Refining a nanobody against a MerR family regulator

The target was a MerR family transcriptional regulator, or possibly one domain of it, from an unclassified member of the Chloroflexota.

Target sequence: MSHQGADHAEQPFRGDRRLAKGVTRRAPTDTSLSLDKPIYTISVASEILQTHPRTLMMYEHLALVVPKRTSTNRRRFSQRDIRKLQAIQTLTRQHGVNLNGARYVLRLLRMLADNGVQPPAELRELDVKELDV

The site lay mainly across two helical stretches and a neighboring loop. The binder was a nanobody, whose three variable loops, CDR1 to CDR3, are supported by a framework. Residues are numbered sequentially along each chain, not by an antibody scheme.

Starting binder sequence: QVQLQESGGGLVQAGGSLRLSCKASGIIFSEYIMTWYRQAPGKERELVALITTSGITQTVDSVKGRFTISRDNVQNTVYLEMNNLKPEDTAVYYCNAQSPSSIRGYWGQGTQVTVSS

Co-folded model of the target and the binder:
Amino acid sequence: MSHQGADHAEQPFRGDRRLAKGVTRRAPTDTSLSLDKPIYTISVASEILQTHPRTLMMYEHLALVVPKRTSTNRRRFSQRDIRKLQAIQTLTRQHGVNLNGARYVLRLLRMLADNGVQPPAELRELDVKELDV
Amino acid sequence: QVQLQESGGGLVQAGGSLRLSCKASGIIFSEYIMTWYRQAPGKERELVALITTSGITQTVDSVKGRFTISRDNVQNTVYLEMNNLKPEDTAVYYCNAQSPSSIRGYWGQGTQVTVSS
């Protein structure tokens, strides 16, 4: 019954150690990064999403995703950004929803989740709880 | 049980080299993005280098040209080759495994790198 080895799934530090997770004292910290931490360059994000960088730039232009920018104006995508784009791809590629429609479908799914209502069976694979819709 | 075990840290003089390794068990290694982070005392943990499942890499500018990340999917191991080390590279280095298809990620316990003048 494990899926934690992280410090993890996310975990910590400078102190004594032991093998099992959870334990001694601490020094954590931390363990997980925020879903909003800007991490991925456009080329890495394009690989994750199996799409071309120009497509990601188009999504940004349409405000479907707003990645952070470095001081040298380079895009960095967060995990939350990636997951939103994956959800959009599911709607467009598998369900035939156009981009503007995908925006509304995600908002409605989030409203259902916020009210404890199960989505239609065809859309249950989309996990919208952590998305910025 | 997922485990990430870093090794290869130590004390080295400026200009020297080290090679860090992180061996993974309990995951399908080839499906994970592998990242090295580091954290110096009093500072936030920062990305150093990342390698995707297909081998695309990303490195932070301060180590570009000096550090190289690579992976061996047969040995379930990611490496960080660190050359021309500087005192500002002193930190605990952490291995991270992140699945692109889920939010689940895993961290190692870290290995200390200390670069003396």

On the target, the loop carried Ile39, Tyr40 and Thr41, one helix ran through Ser43, Val44, Glu47 and Ile48, and the other through Gln79, Ile82, Arg83 and Gln86. All structures here were modeled, and every binding outcome is a prediction from a modeled interface, not a measurement. Each trial mutated the best design so far, called the parent sequence.

Trial 1 combined L50W in CDR2 with S99E in CDR3. The binder's Leu50 rested against target Tyr40 and Val44, while its Ser99 had no lasting contact. Predicted binding was greatly weakened relative to the parent sequence. The variant could not be placed reliably on the target. Tryptophan may have been too bulky for the space leucine filled, although the new charge could also have contributed.

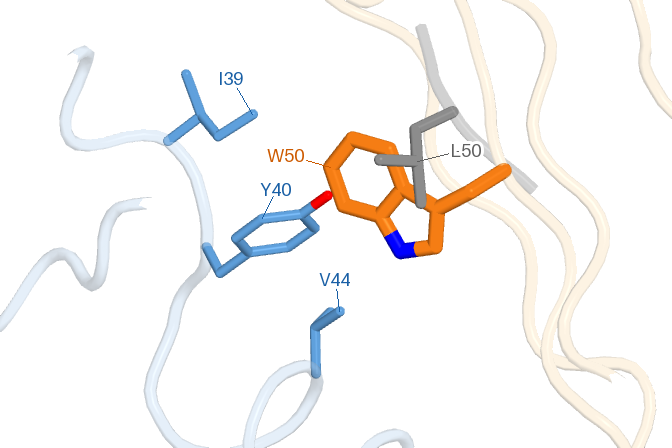
L50W near target Ile39, Tyr40 and Val44, with the old side chain in gray, the new one in orange and target residues in blue. These views use one predicted model apiece and draw its polar contacts as dashes; the discussion ignores those that don't recur across predictions.

Trial 2 replaced the same leucine through L50F and added G105A at a CDR3 glycine with no steady contact. With these mutations, the model predicted much looser binding. Again no dependable pose emerged. Phenylalanine is hydrophobic like leucine, but its rigid ring may have fitted poorly beside target Tyr40.

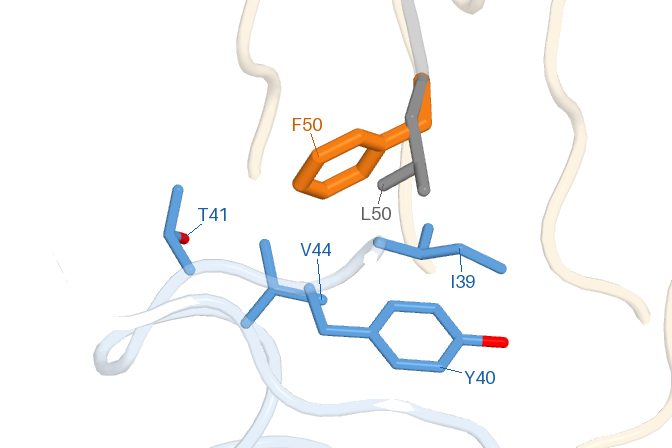
L50F laid onto the parent's pose, with target Ile39, Tyr40, Thr41 and Val44.

Trial 3 paired Q58V in CDR2 with I103S in CDR3. The binder's Gln58 hydrogen-bonded to the backbone of target Ile39 and Thr41 and to the Thr41 side chain, and lay against Thr41 and Val44. Its Ile103 leaned on target Arg83. In this binder, the pair sharply reduced predicted binding. The pose became uncertain. Valine has no side-chain hydrogen-bonding group and serine offers little nonpolar surface, so either loss could have been responsible.

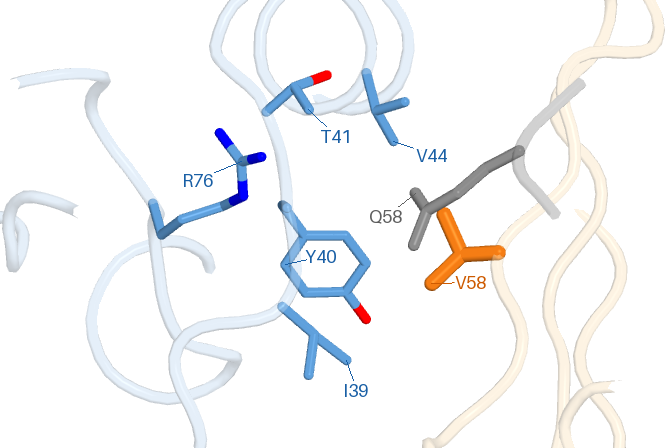
Q58V with target Ile39, Tyr40, Thr41, Val44 and Arg76.

Trial 4 made T52G and G105P. The binder's Thr52, in CDR2, nestled against target Val44 and Glu47 and hydrogen-bonded to the latter, whereas its Gly105 made no steady contact. Following these mutations, the binder was expected to bind less tightly. The pose moved and its Pro100 met target Ile48, but neither new residue held the target. Losing threonine's methyl and hydroxyl groups was a likely cost, though proline may also have strained CDR3.

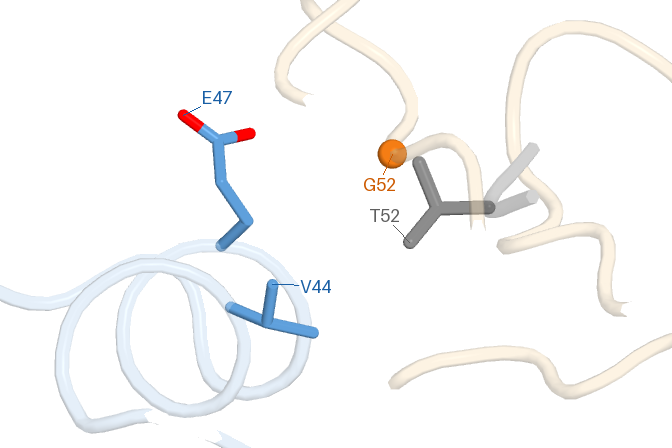
T52G with target Val44 and Glu47.

Trial 5 altered CDR3 with Q98M and P100T. The binder's Gln98 hydrogen-bonded to target Gln79, and its Pro100 backbone to target Gln86. Against the target, the variant was predicted to perform on par with the parent sequence. In a shifted pose, both new residues touched target Ile48, and the threonine hydrogen-bonded to target Gln50. The new contacts apparently offset the lost ones, and the mutations were not kept.

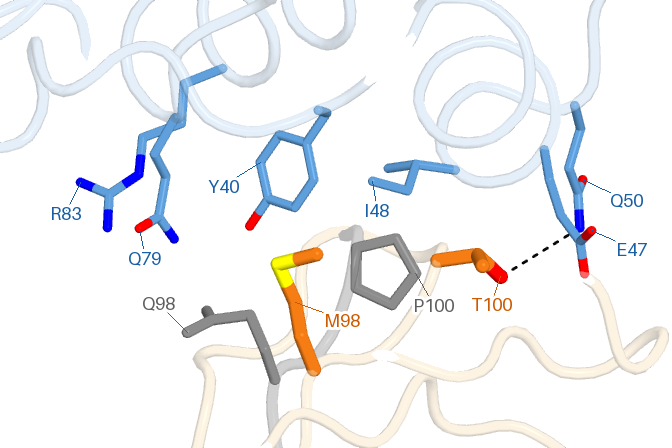
P100T and Q98M with target Tyr40, Glu47, Ile48, Gln50, Gln79 and Arg83.

Trial 6 introduced I103E and Y106L, both in CDR3. The binder's Ile103 lay against target Arg83, and its Tyr106 had no persistent contact. Introducing the pair lowered predicted affinity. The binder shifted, the glutamate only grazed Arg83, and the leucine found no partner. Opposite charges did not produce a salt bridge, which suggested that nonpolar contact with the arginine was more useful here.

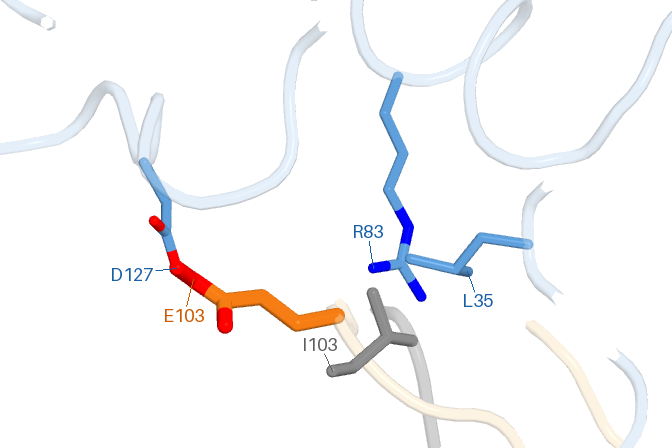
I103E with target Leu35, Arg83 and Asp127.

Trial 7 combined L50E, at the leucine beside target Tyr40 and Val44, with G105D, at the glycine lacking a steady partner. Computed binding was far weaker than that of the parent sequence. No trustworthy pose was found. Burying a carboxylate against nonpolar groups costs it its water, a plausible penalty at position 50, though the aspartate's effect was not separated.

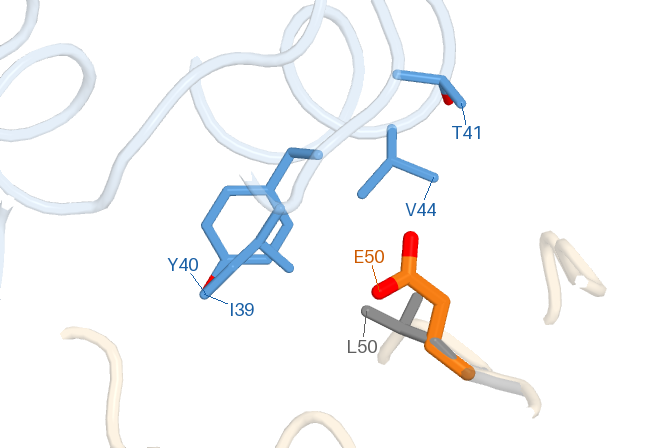
L50E laid onto the parent's pose, with target Ile39, Tyr40, Thr41 and Val44.

Trial 8 made I33L in CDR1 and I56R in CDR2. The binder's Ile33 touched target Ile48, while its Ile56 only brushed target Ser43, Val44 and Glu47. With both introduced, the model predicted tighter binding. The leucine kept the Ile48 contact, and the arginine stretched along Ser43 and Val44 to form a salt bridge with Glu47. As the pose adjusted, the binder's Gln98 hydrogen-bonded to target Tyr40 and its Ile103 backbone to target Gln79. Arginine's long chain and positive tip seemed well matched to this helix, although neither mutation was tested alone. The variant became the parent sequence.

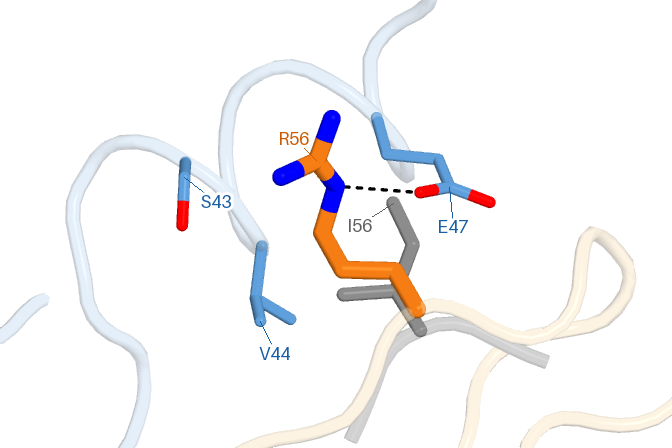
I56R with target Ser43, Val44 and Glu47.

Trial 9 exchanged isomers through L50I and I103L. The binder's Leu50 contacted target Tyr40 and Val44, and its Ile103 lay against target Gln79, Ile82 and Arg83 while keeping the backbone bond to Gln79. In this binder, the exchanges boosted predicted binding. After a shift in pose, the isoleucine retained only Tyr40 and the leucine only Arg83. These contacts did not explain the gain, though both positions kept their size and aliphatic character. Both mutations were carried forward.

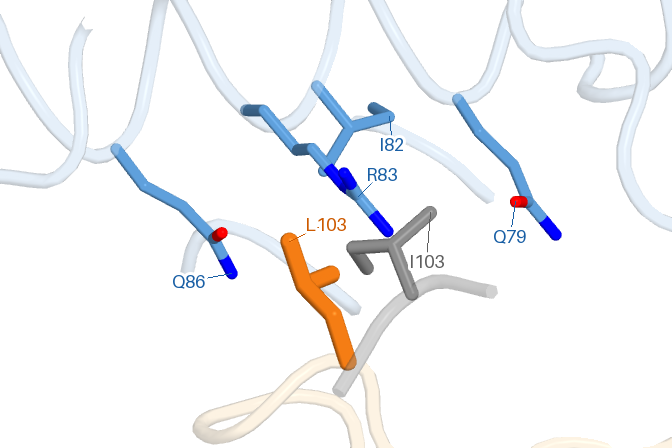
I103L with target Gln79, Ile82, Arg83 and Gln86.

Trial 10 placed S101K and G105S in CDR3. The binder's Ser101 just reached target Gln86, and its Gly105 still had no regular partner. Following these mutations, the binder was expected to bind about as tightly as the parent sequence. The pose shifted, the lysine's backbone hydrogen-bonded to Gln86, and the binder's Pro100 touched target Ile48, while the new serine stayed unengaged. A backbone bond does not require lysine's side chain, which may have added little. Neither mutation was retained.

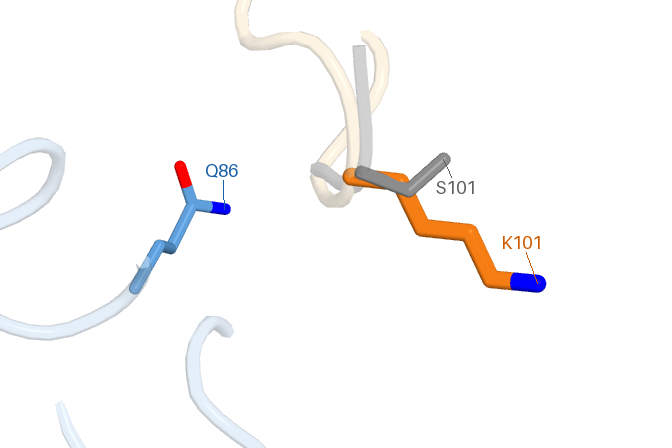
S101K with target Gln86.

Trial 11 changed neighbors in CDR2 with T52H and T53R. The binder's Thr52 sat against target Val44 and Glu47, hydrogen-bonding to the glutamate, which its Thr53 scarcely touched. The variant was predicted to perform far worse than the parent sequence. It had no reliable pose. Despite the nearby negative charge, the larger side chains may have crowded a place where threonine fitted closely.

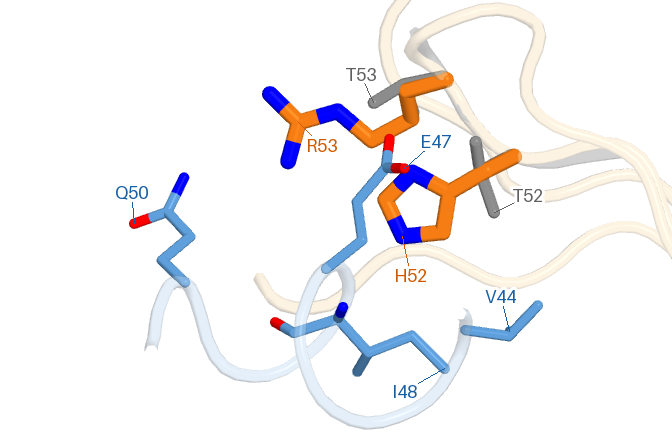
T52H and T53R laid onto the parent's pose, with target Val44, Glu47, Ile48 and Gln50.

Trial 12 made I50R and T52R, replacing the isoleucine against target Tyr40 and the threonine against target Val44 and Glu47. Introducing the two arginines greatly lowered predicted affinity. The model could not settle on a pose. Unlike position 56, these positions probably lacked room for a long, charged side chain.

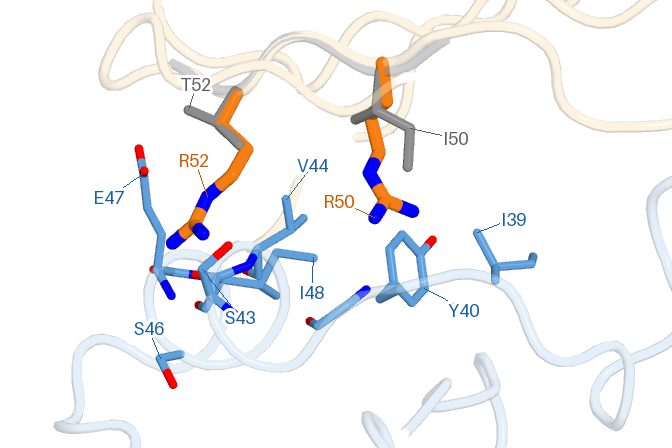
T52R and I50R laid onto the parent's pose, with target residues including Tyr40, Val44 and Glu47.

Trial 13 combined S54N in CDR2 with L103Y. The binder's Ser54 hydrogen-bonded to target Glu47 through both backbone and side chain, and its Leu103 rested on target Arg83. Predicted binding was weakened relative to the parent sequence. In the shifted pose, asparagine preserved the bonds and also pressed against Glu47, but tyrosine made no lasting contact. The loss at position 103 was thus the likelier cause.

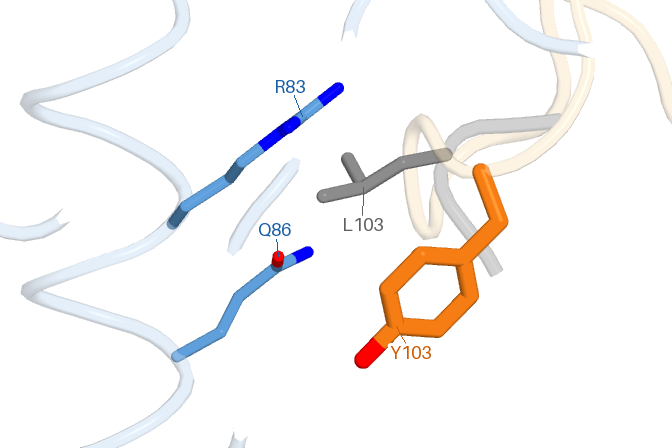
L103Y with target Arg83 and Gln86.

Trial 14 paired I50T with Q58N. The binder's Ile50 touched target Tyr40, and its Gln58 hydrogen-bonded to the target loop at Ile39 and Thr41. With these mutations, the model predicted much looser binding. No convincing pose remained. Threonine offers less nonpolar surface than isoleucine, and asparagine holds its amide one carbon short of glutamine's reach, so either could have undermined the fit.

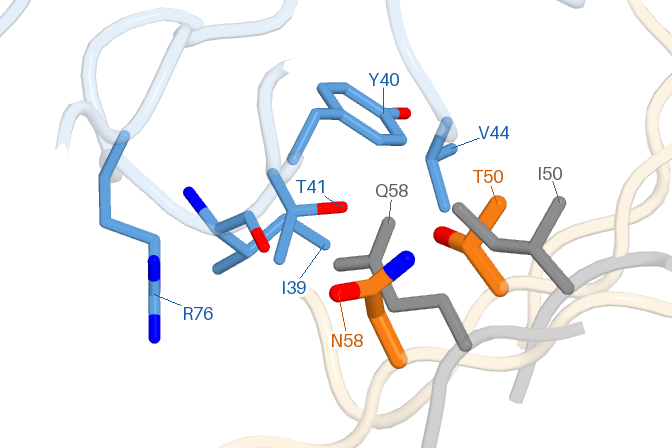
Q58N and I50T with target Ile39, Tyr40, Thr41, Val44 and Arg76.

Trial 15 introduced Q98Y and P100V. The binder's Gln98 hydrogen-bonded to target Tyr40, and its Pro100 backbone to target Gln86. In this binder, the pair reduced predicted binding. The pose changed, with the tyrosine hydrogen-bonding to target Gln79 and the valine touching target Ile48. These contacts evidently did not repay the lost bonds, and removing proline may also have loosened CDR3.

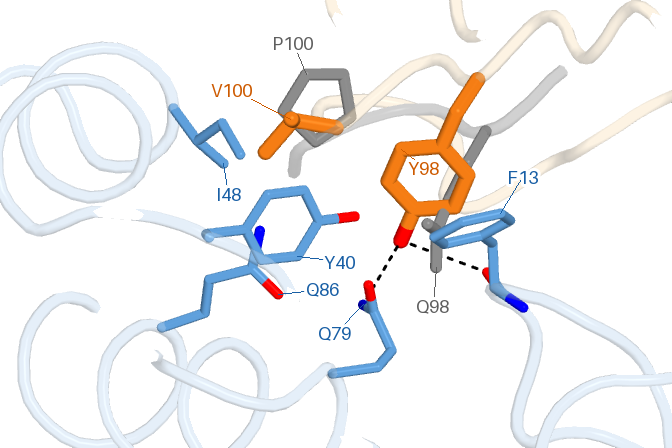
Q98Y and P100V with target Phe13, Tyr40, Ile48, Gln79 and Gln86.

Trial 16 combined T53P with Q98M. The binder's Thr53 skimmed target Glu47, and its Gln98 hydrogen-bonded to target Tyr40. Following these mutations, the binder was expected to bind more tightly. The proline still only grazed Glu47, and the methionine lightly touched target Tyr40, Ile48 and Gln79. With the pose shifted, the binder's Pro100 met Ile48 and its Leu103 backbone bonded to Gln79. The gain may have come from this reseating of CDR3 or from proline stiffening CDR2, but neither mutation could be credited alone. Both were kept.

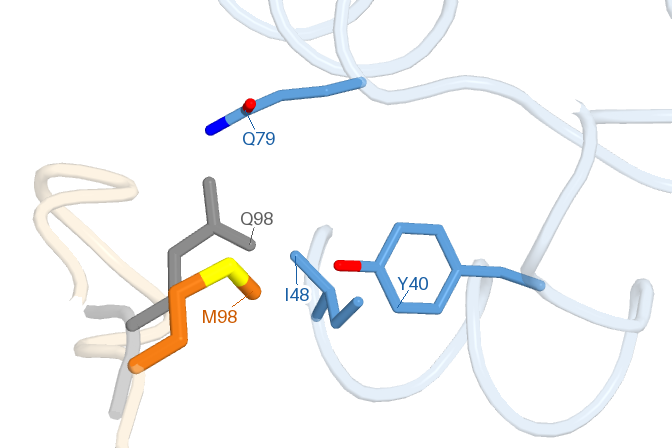
Q98M with target Tyr40, Ile48 and Gln79.

That variant was the best overall. It carried I33L, L50I, T53P, I56R, Q98M and I103L, had a confidently modeled interface, and was predicted to bind far better than the starting design.

Final binder sequence: QVQLQESGGGLVQAGGSLRLSCKASGIIFSEYLMTWYRQAPGKERELVAIITPSGRTQTVDSVKGRFTISRDNVQNTVYLEMNNLKPEDTAVYYCNAMSPSSLRGYWGQGTQVTVSS

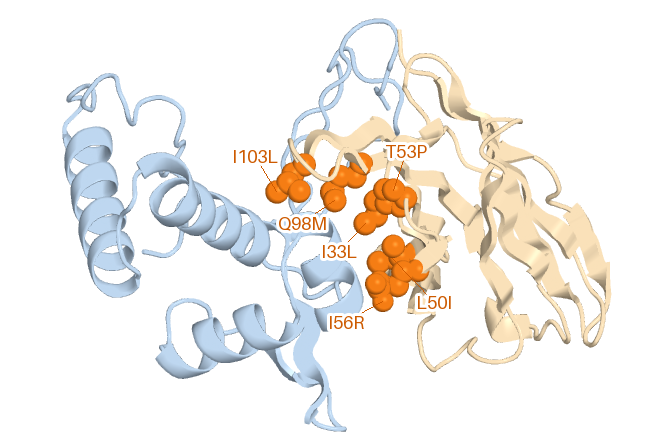
The final complex, with the target in pale blue, the binder in pale orange and side chains that differ from the start as orange spheres.

Because mutations came in pairs, the preferences of single positions remained inferences. In CDR2, the predictions favored a medium-sized aliphatic residue at position 50 against target Tyr40, and glutamine at 58 to reach target Ile39 and Thr41. They favored surrounding target Glu47 with a compact threonine at 52, a small hydrogen-bonding residue at 54 and arginine at 56, with proline accommodated at 53.

Elsewhere on the binder, the models favored leucine at 33 and proline at 100 against target Ile48, flexible methionine at 98, and leucine at 103 against target Ile82, Arg83 and Gln86. Backbone bonds from CDR3 reached target Gln79 and Gln86. The framework added untested contacts, including Tyr37 and Trp107 against target Leu33, and salt bridges from Glu44 to target Lys37 and from Asp61 to target Arg74.

The predictions argued against aromatic, charged or small polar residues at binder positions 50 and 103, against removing or enlarging the side chain at 52, and against shortening the one at 58. A charged residue was favored where, as at 56, it appeared to have room to reach its partner without displacing close packing.